# Shaping a nanobody against a galactitol phosphotransferase subunit

Let's begin with an asparagine near the end of the target's chain, where the first two binding loops of our nanobody, CDR1 and CDR2, come together. The target is the galactitol-specific phosphotransferase enzyme IIB component from Tissierellales.

Here is the target: MKAKKQVVILVACGSGIATSTLAADAIKDICDEIGIDAVIKKSNMSEILTKAQDVDVVFTTNKYSETLPVPSLSVTSLITGIGEDEIRKKCKELLSKIAENV

And here is the starting nanobody: QVQLVESGGGLVQAGGSLRLSCAASGFTDDIHRMHWYRQAPGKEREWVAAITTKIDFEHYADSVKGRFTISRDNAKNTVYLQMNSLKPEDTAVYYCNVETRRRGTEFESYWGQGTQVTVSS

Backbone model:
């Protein structure tokens, strides 16, 4: 039985199944790259507040102005490709820190 | 058996400071995160700040960032909220919330009874 120290991630999207899939895949790739075991959940933007307290971190593919009770980061750059290196760096830093608390 | 006891609320003039405490006891599961929420009369409860328990990773609502500081005392299972530069809109009942982490992916949440903070202009 392996240790079950998994980071629980919510990826919230305001549009299209394709956008949510792209973002979730990119986050999974980042987790694999830095060696984090993750459970990735998807939601629409209306579910964020309800689901946020049951996860470790929220990534959004649209602007989200509401304050969340867990760390969050907009990852629109993972979809557009504009500024992707910077956003990937931010994702790695955030995920590594959250994993230390798991 | 689980108990969350908030203290430190009161009446203070705008620009003043208060320090809230929440002592947690009776927990058998890992305490994962500790939060402060607040609820003003006639408004929905809103999140204010959080701190994790294995490392000190603090997270704040935009409305309080730079003015409020969350911290904890490892030995006492106590979380604090240092509130500086208080404004009348900070008037609310402040609630302690503790999350436990079961089996790595399951979260459970516990609430205190609250402490009143009133900021006069």
């Amino acid at each position: 039985m392996k240790a079950k120290k998994q980071v629980v991630i919510l990826v919230a999207c305001g549009s299209g199944i394709a956008t949510s899939t792209l973002a979730a895949d990119a986050i999974k790739d980042i987790c694999d790259e830095i060696g984090i075991d993750a459970v990735i959940k998807k939601s629409n933007m209306s579910e964020i507040l309800t689901k946020a307290q049951d996860v470790d971190v929220v990534f959004t593919t649209n602007k989200y102005s509401e304050t969340l009770p867990v760390p969050s980061l907009s990852v629109t750059s993972l979809i557009t490709g504009i500024g992707e290196d910077e956003i990937r760096k931010k994702c790695k830093e955030l995920l590594s820190k959250i994993a230390e608390n798991v | 058996q689980v108990q969350l006891v908030e203290s430190g609320g009161g009446l203070v003039q705008a620009g003043g400071s208060l320090r809230l405490s929440c002592a947690a006891s009776g927990f058998t599961d890992d305490i994962h995160r500790m939060h402060w929420y607040r609820q003003a009369p006639g408004k929905e409860r809103e999140w204010v700040a959080a701190i994790t328990t294995k490392i000190d990773f603090e997270h704040y609502a935009d409305s309080v960032k730079g003015r409020f500081t969350i911290s904890r005392d490892n030995a006492k299972n106590t979380v604090y909220l240092q509130m500086n530069s208080l404004k009348p809109e900070d008037t609310a009942v402040y609630y302690c919330n503790v999350e436990t982490r079961r089996r790595g992916t399951e979260f459970e949440s516990y609430w205190g009874q609250g402490t009143q903070v009133t900021v006069s202009s």

Every structure here, and every gain, loss or tie in binding, is computed rather than measured. Numbering runs sequentially along each chain, not by an antibody scheme. Each design alters the best binder so far, which we call the baseline.

## 1. Positions 52 and 99

We change T to W at position 52 and E to K at position 99. For predicted binding, the pair is beneficial. In CDR2, threonine touches only target N101, while tryptophan also reaches V70 and P71. In CDR3, glutamate hardly meets target Q53, whereas lysine hydrogen-bonds to its backbone and forms a salt bridge with D54. Binder Y37 loses its bond to Q53. Either change could explain the gain, and both enter the baseline.

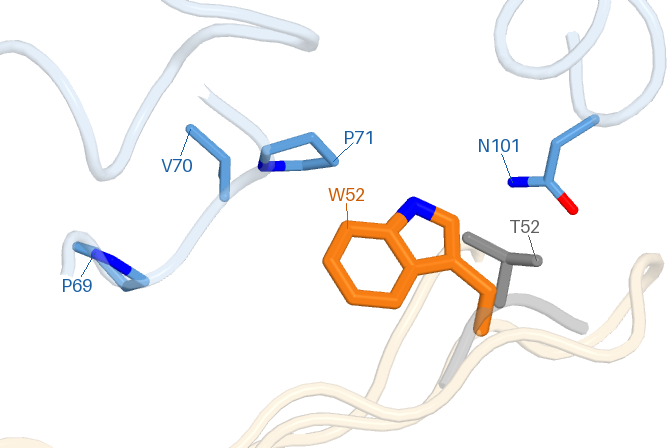
T to W at position 52, with the old side chain gray, the new one orange, and target P69, V70, P71 and N101 blue. Here and below, any dashes link polar atoms that lie close in one sampled model; the text goes by what most predictions agree on, which may be fewer bonds.

## 2. Position 52

Computationally, the binder carrying W to V at position 52 binds less well than the baseline. Of tryptophan's partners on the target, valine keeps only P71, and binder K54 loses its backbone hydrogen bond to target N101. Valine is probably too short to span this surface, so tryptophan stays.

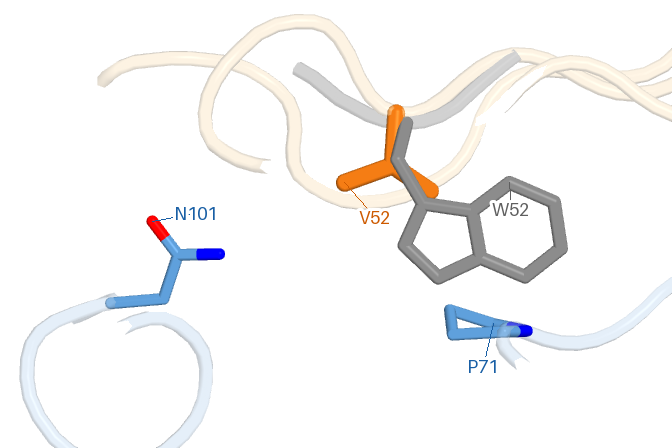
W to V at position 52 beside target P71 and N101, with the old binder laid onto the new pose.

## 3. Position 55

For I to Q at position 55, predicted binding is steady. Isoleucine rests against the target's helix at K97, E100 and N101. Glutamine gives up K97 but forms hydrogen bonds with E100 and N101, while neighbouring binder residues lose bonds to N101. The trade seems even, and we keep isoleucine.

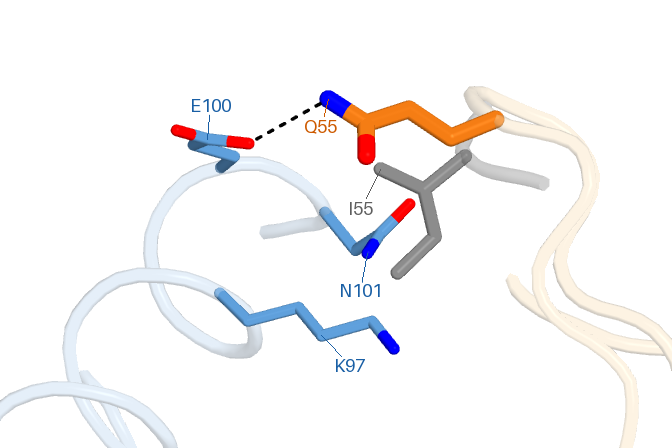
I to Q at position 55, with target K97, E100 and N101.

## 4. Position 56

D to K at position 56, when placed in the baseline, leaves modelled binding where it was. Either side chain only grazes target K97, which may be why reversing the charge matters so little. The binder keeps its aspartate.

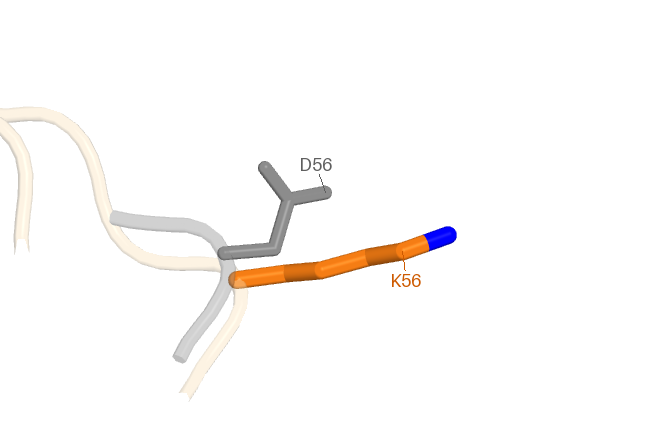
D to K at position 56, with no target residue near enough to draw.

## 5. Position 53

With T to R at position 53, the binder is predicted to bind more tightly. Yet both residues merely brush target N101. Elsewhere, binder D30 gains a salt bridge with target K5, and binder R101 leaves target V102. The effect may be indirect, since the local contacts don't explain it. Arginine joins the baseline.

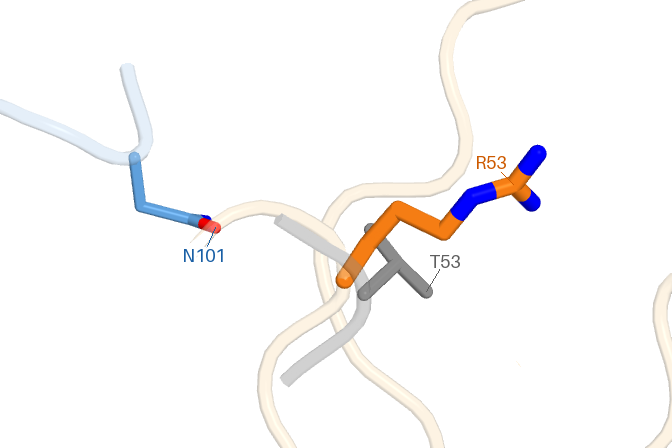
T to R at position 53, near target N101.

## 6. Positions 32, 33 and 105

Now take H to I at position 32, R to Y at position 33 and T to K at position 105. For computed binding, the set is neutral. In CDR1, isoleucine cannot make histidine's side-chain hydrogen bonds to target D56 and N101. Tyrosine bonds to D56, replacing arginine's bonds to the backbone of target Q53 and V55. In CDR3, lysine loses threonine's packing against target Q6, V8 and V39. Gains and losses may cancel, and the baseline stands.

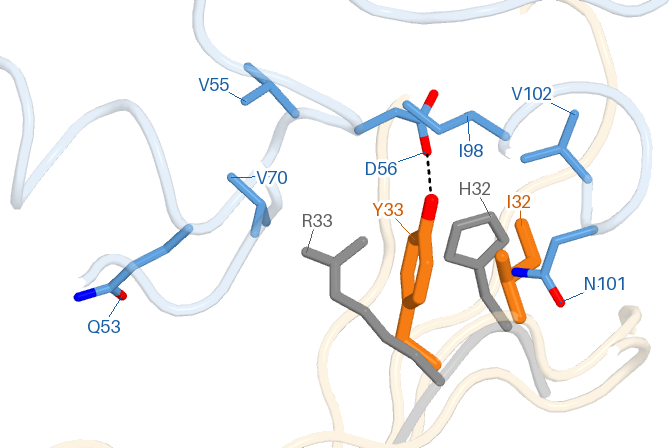
R to Y at position 33 and H to I at position 32, with target residues including Q53, V55, D56 and N101.

## 7. Positions 52, 101 and 107

This design carries W to Y at position 52, R to K at position 101 and F to L at position 107. Computationally, it compares very unfavorably with the baseline. Tyrosine bonds to the backbone of target D56 but loses V70. Lysine preserves arginine's links to target Q6 and D56. Leucine keeps target D54 but loses V8 and V55. Reduced packing is a plausible cause, though we can't apportion the blame. None is kept.

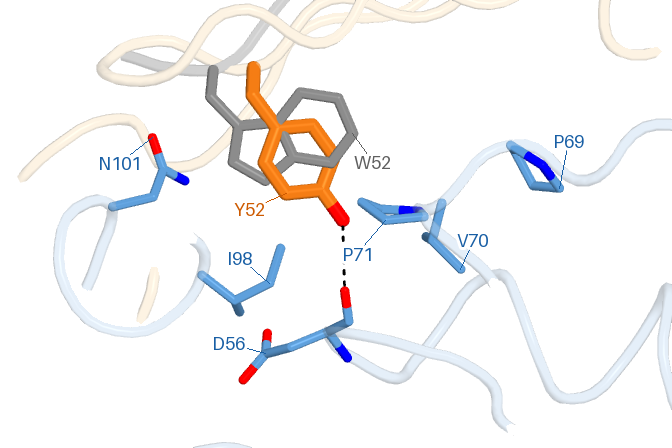
W to Y at position 52, with target residues including D56, V70, P71 and N101.

## 8. Positions 33, 57 and 105

R to Y at position 33, F to I at position 57 and T to K at position 105, placed together in the baseline, shift predicted binding favorably. Tyrosine again trades arginine's backbone partners for target D56. Neither I57 nor K105 holds a lasting contact, but binder W52 takes over target K97 and I98, which phenylalanine used to cover. W52 gains these in design 6 too, so that alone doesn't explain the improvement. All three changes go forward.

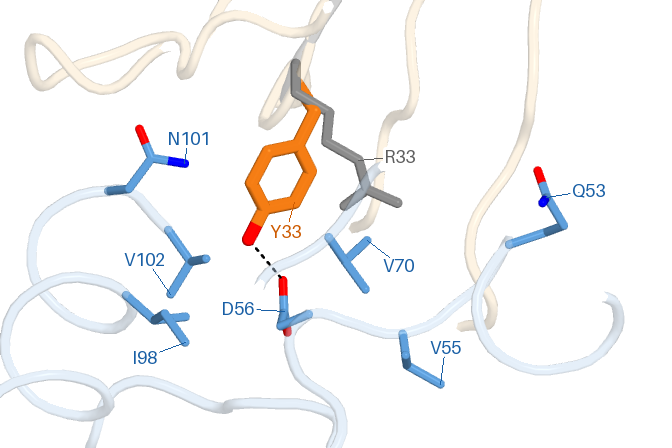
R to Y at position 33, with target residues including Q53, V55 and D56.

## 9. Position 107

For F to L at position 107, predicted binding is lower. Phenylalanine lies across target V8, D54, V55 and D56, while leucine reaches only D54 and V55. Binder R101 also exchanges target Q6 and V8 for a salt bridge with D56. A broad, flat ring seems to suit this patch better, and the baseline holds.

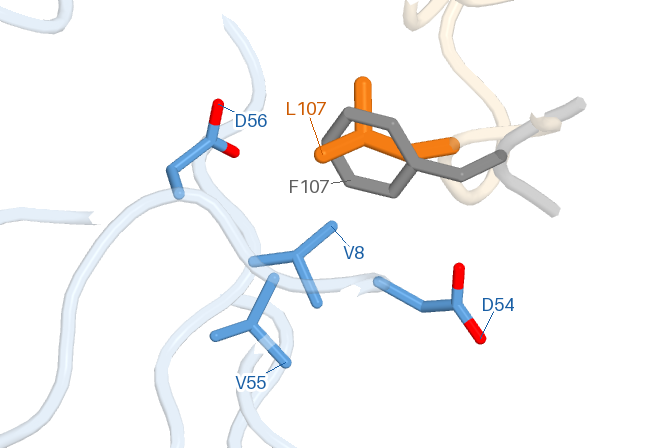
F to L at position 107, with target V8, D54, V55 and D56.

## 10. Positions 52, 53 and 104

Next come W to L at position 52, R to S at position 53 and G to N at position 104. For predicted binding, they are severely detrimental. In the baseline, W52 spans target P71, K97, I98 and N101, while R53 and G104 make backbone hydrogen bonds to target N101 and Q6, respectively. The variant has no reliable placement on the target, so we can't tell which change does the harm. We discard them all.

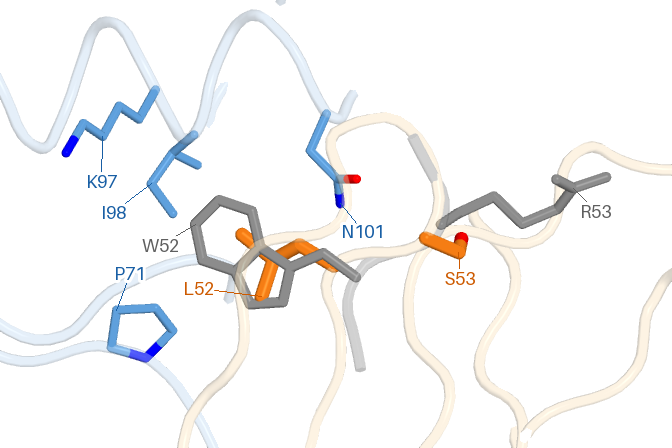
W to L at position 52 and R to S at position 53, with target P71, K97, I98 and N101.

## 11. Position 107

Computationally, the binder carrying F to Y at position 107 binds better than the baseline. The ring still covers target V8, D54, V55 and D56, and now there is a hydrogen bond to D56 as well. The added hydroxyl probably supplies the gain at no cost in packing. Tyrosine enters the baseline.

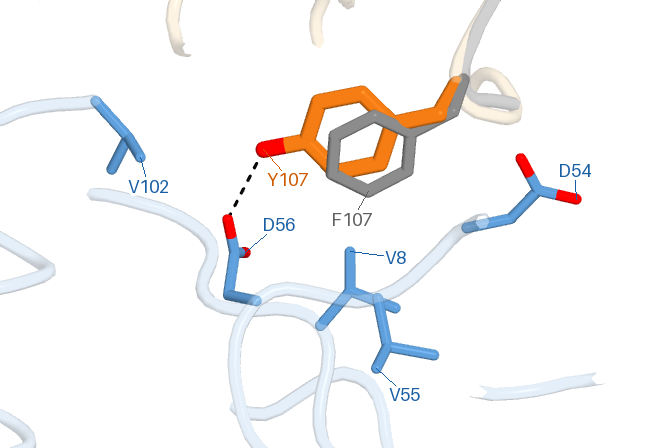
F to Y at position 107, with target V8, D54, V55, D56 and V102.

## 12. Position 107

For Y to N at position 107, predicted binding is far lower. No trustworthy complex emerges. Asparagine can form hydrogen bonds, but it presumably lacks the reach and surface with which tyrosine covers target V8 and D54 through D56. Tyrosine stays.

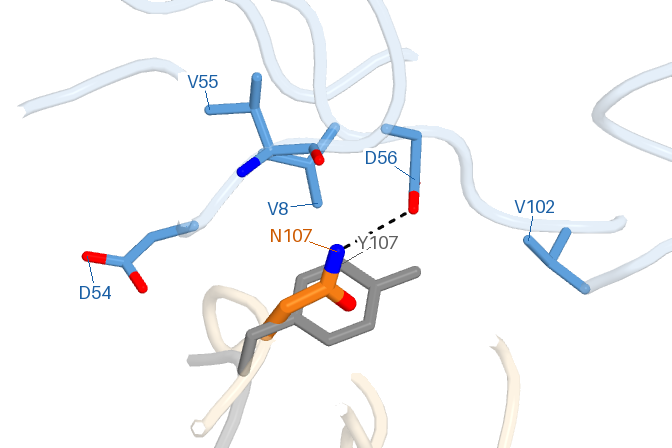
Y to N at position 107, with target V8, D54, V55, D56 and V102.

## 13. Position 55

I to Y at position 55, placed in the baseline, shifts modelled binding sharply for the worse. Isoleucine sits against target K97 and E100, whereas the larger tyrosine only skims that helix. Since glutamine is tolerated here, the trouble is more likely the bulky ring than its polarity. We keep isoleucine.

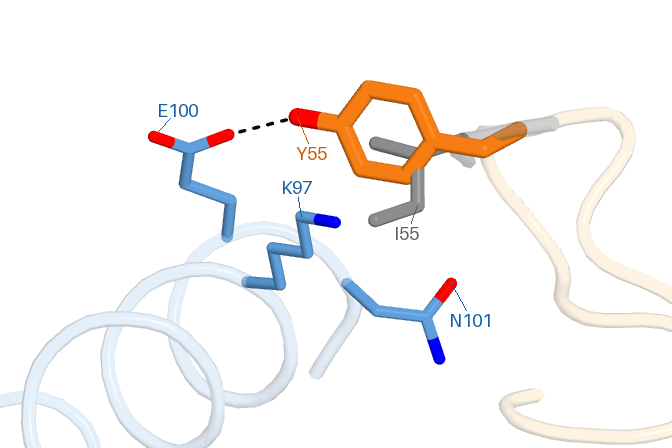
I to Y at position 55, with target K97, E100 and N101.

## 14. Positions 33, 55 and 103

With Y to F at position 33, I to F at position 55 and R to S at position 103, the binder is expected to bind far less tightly. Its position is uncertain, so we reason from the old contacts. F33 lacks the hydroxyl for bonding to target D56, and position 55 again receives a ring. Serine cannot replace arginine's salt bridge with target D37, and probably misses A3, K4 and Q6. Any of these could matter, and none is retained.

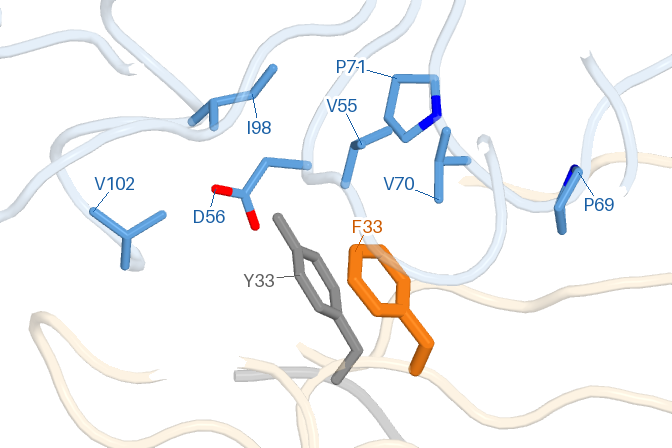
Y to F at position 33, with target residues including V55, D56 and I98.

## 15. Positions 33, 55 and 106

Consider Y to E at position 33, I to T at position 55 and E to P at position 106. For computed binding, the combination is strongly detrimental, and it yields no dependable structure of the complex. Glutamate at 33 may repel target D56, threonine offers target K97 and E100 less surface, and proline forfeits a salt bridge with target K41. These remain guesses, and the baseline is unchanged.

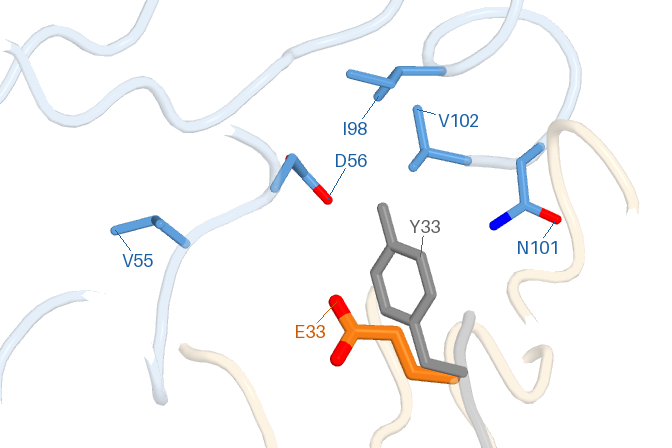
Y to E at position 33, laid onto the earlier design's pose, with target V55, D56, I98, N101 and V102.

## 16. Positions 54 and 107

Computationally, the binder carrying K to T at position 54 and Y to F at position 107 binds far worse than the baseline, and cannot be placed with confidence. Phenylalanine forfeits the bond to target D56, but design 8 docks with that same residue, which points to position 54. Although lysine there lies near the like-charged target K5, its packing and backbone bond with target N101 may outweigh the repulsion. Neither change is kept.

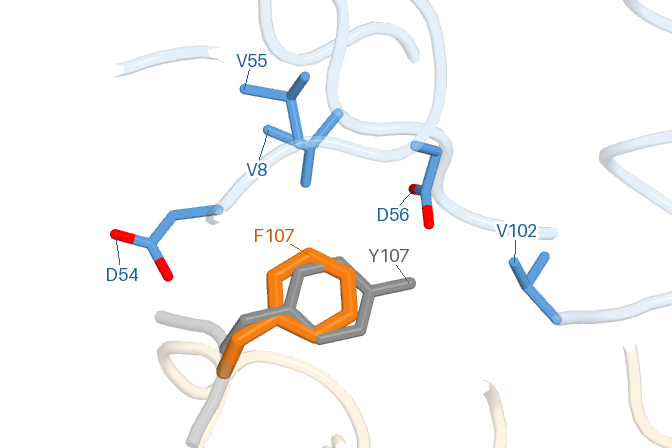
Y to F at position 107, with target V8, D54, V55, D56 and V102.

## What this target wants

The best binder is design 11, predicted to bind far better than the start, with a confidently modelled interface. It carries Y33, W52, R53, I57, K99, K105 and Y107.

Its sequence is: QVQLVESGGGLVQAGGSLRLSCAASGFTDDIHYMHWYRQAPGKEREWVAAIWRKIDIEHYADSVKGRFTISRDNAKNTVYLQMNSLKPEDTAVYYCNVKTRRRGKEYESYWGQGTQVTVSS

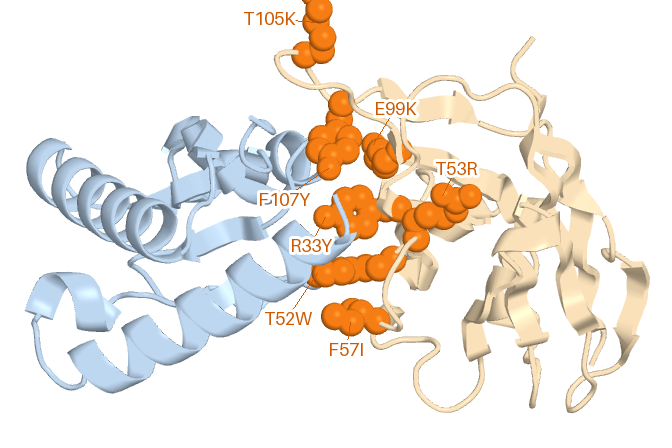
The final complex, with the target pale blue, the binder pale orange, and side chains that differ from the start as orange spheres.

The predictions favor tryptophan at binder position 52, spanning target P71 and the helix around N101, and tyrosine at 107, covering target V8 and D54 through D56 while bonding to D56. They also favor arginine at 53, for unclear reasons, and, less directly, keeping lysine at 54.

Binder Y33 bonds to target D56 too, while binder K99, R103 and E106 pair with target D54, D37 and K41, respectively, though none of these is tested alone. Framework W47, never varied, rests on the target's T67 to P69 loop.

The predictions argue against smaller side chains at binder positions 52 and 107, and against an aromatic ring at 55, where isoleucine or glutamine serves. So the favored binder puts broad rings where the target has room for them, with hydroxyls toward its D56 and complementary charges around them.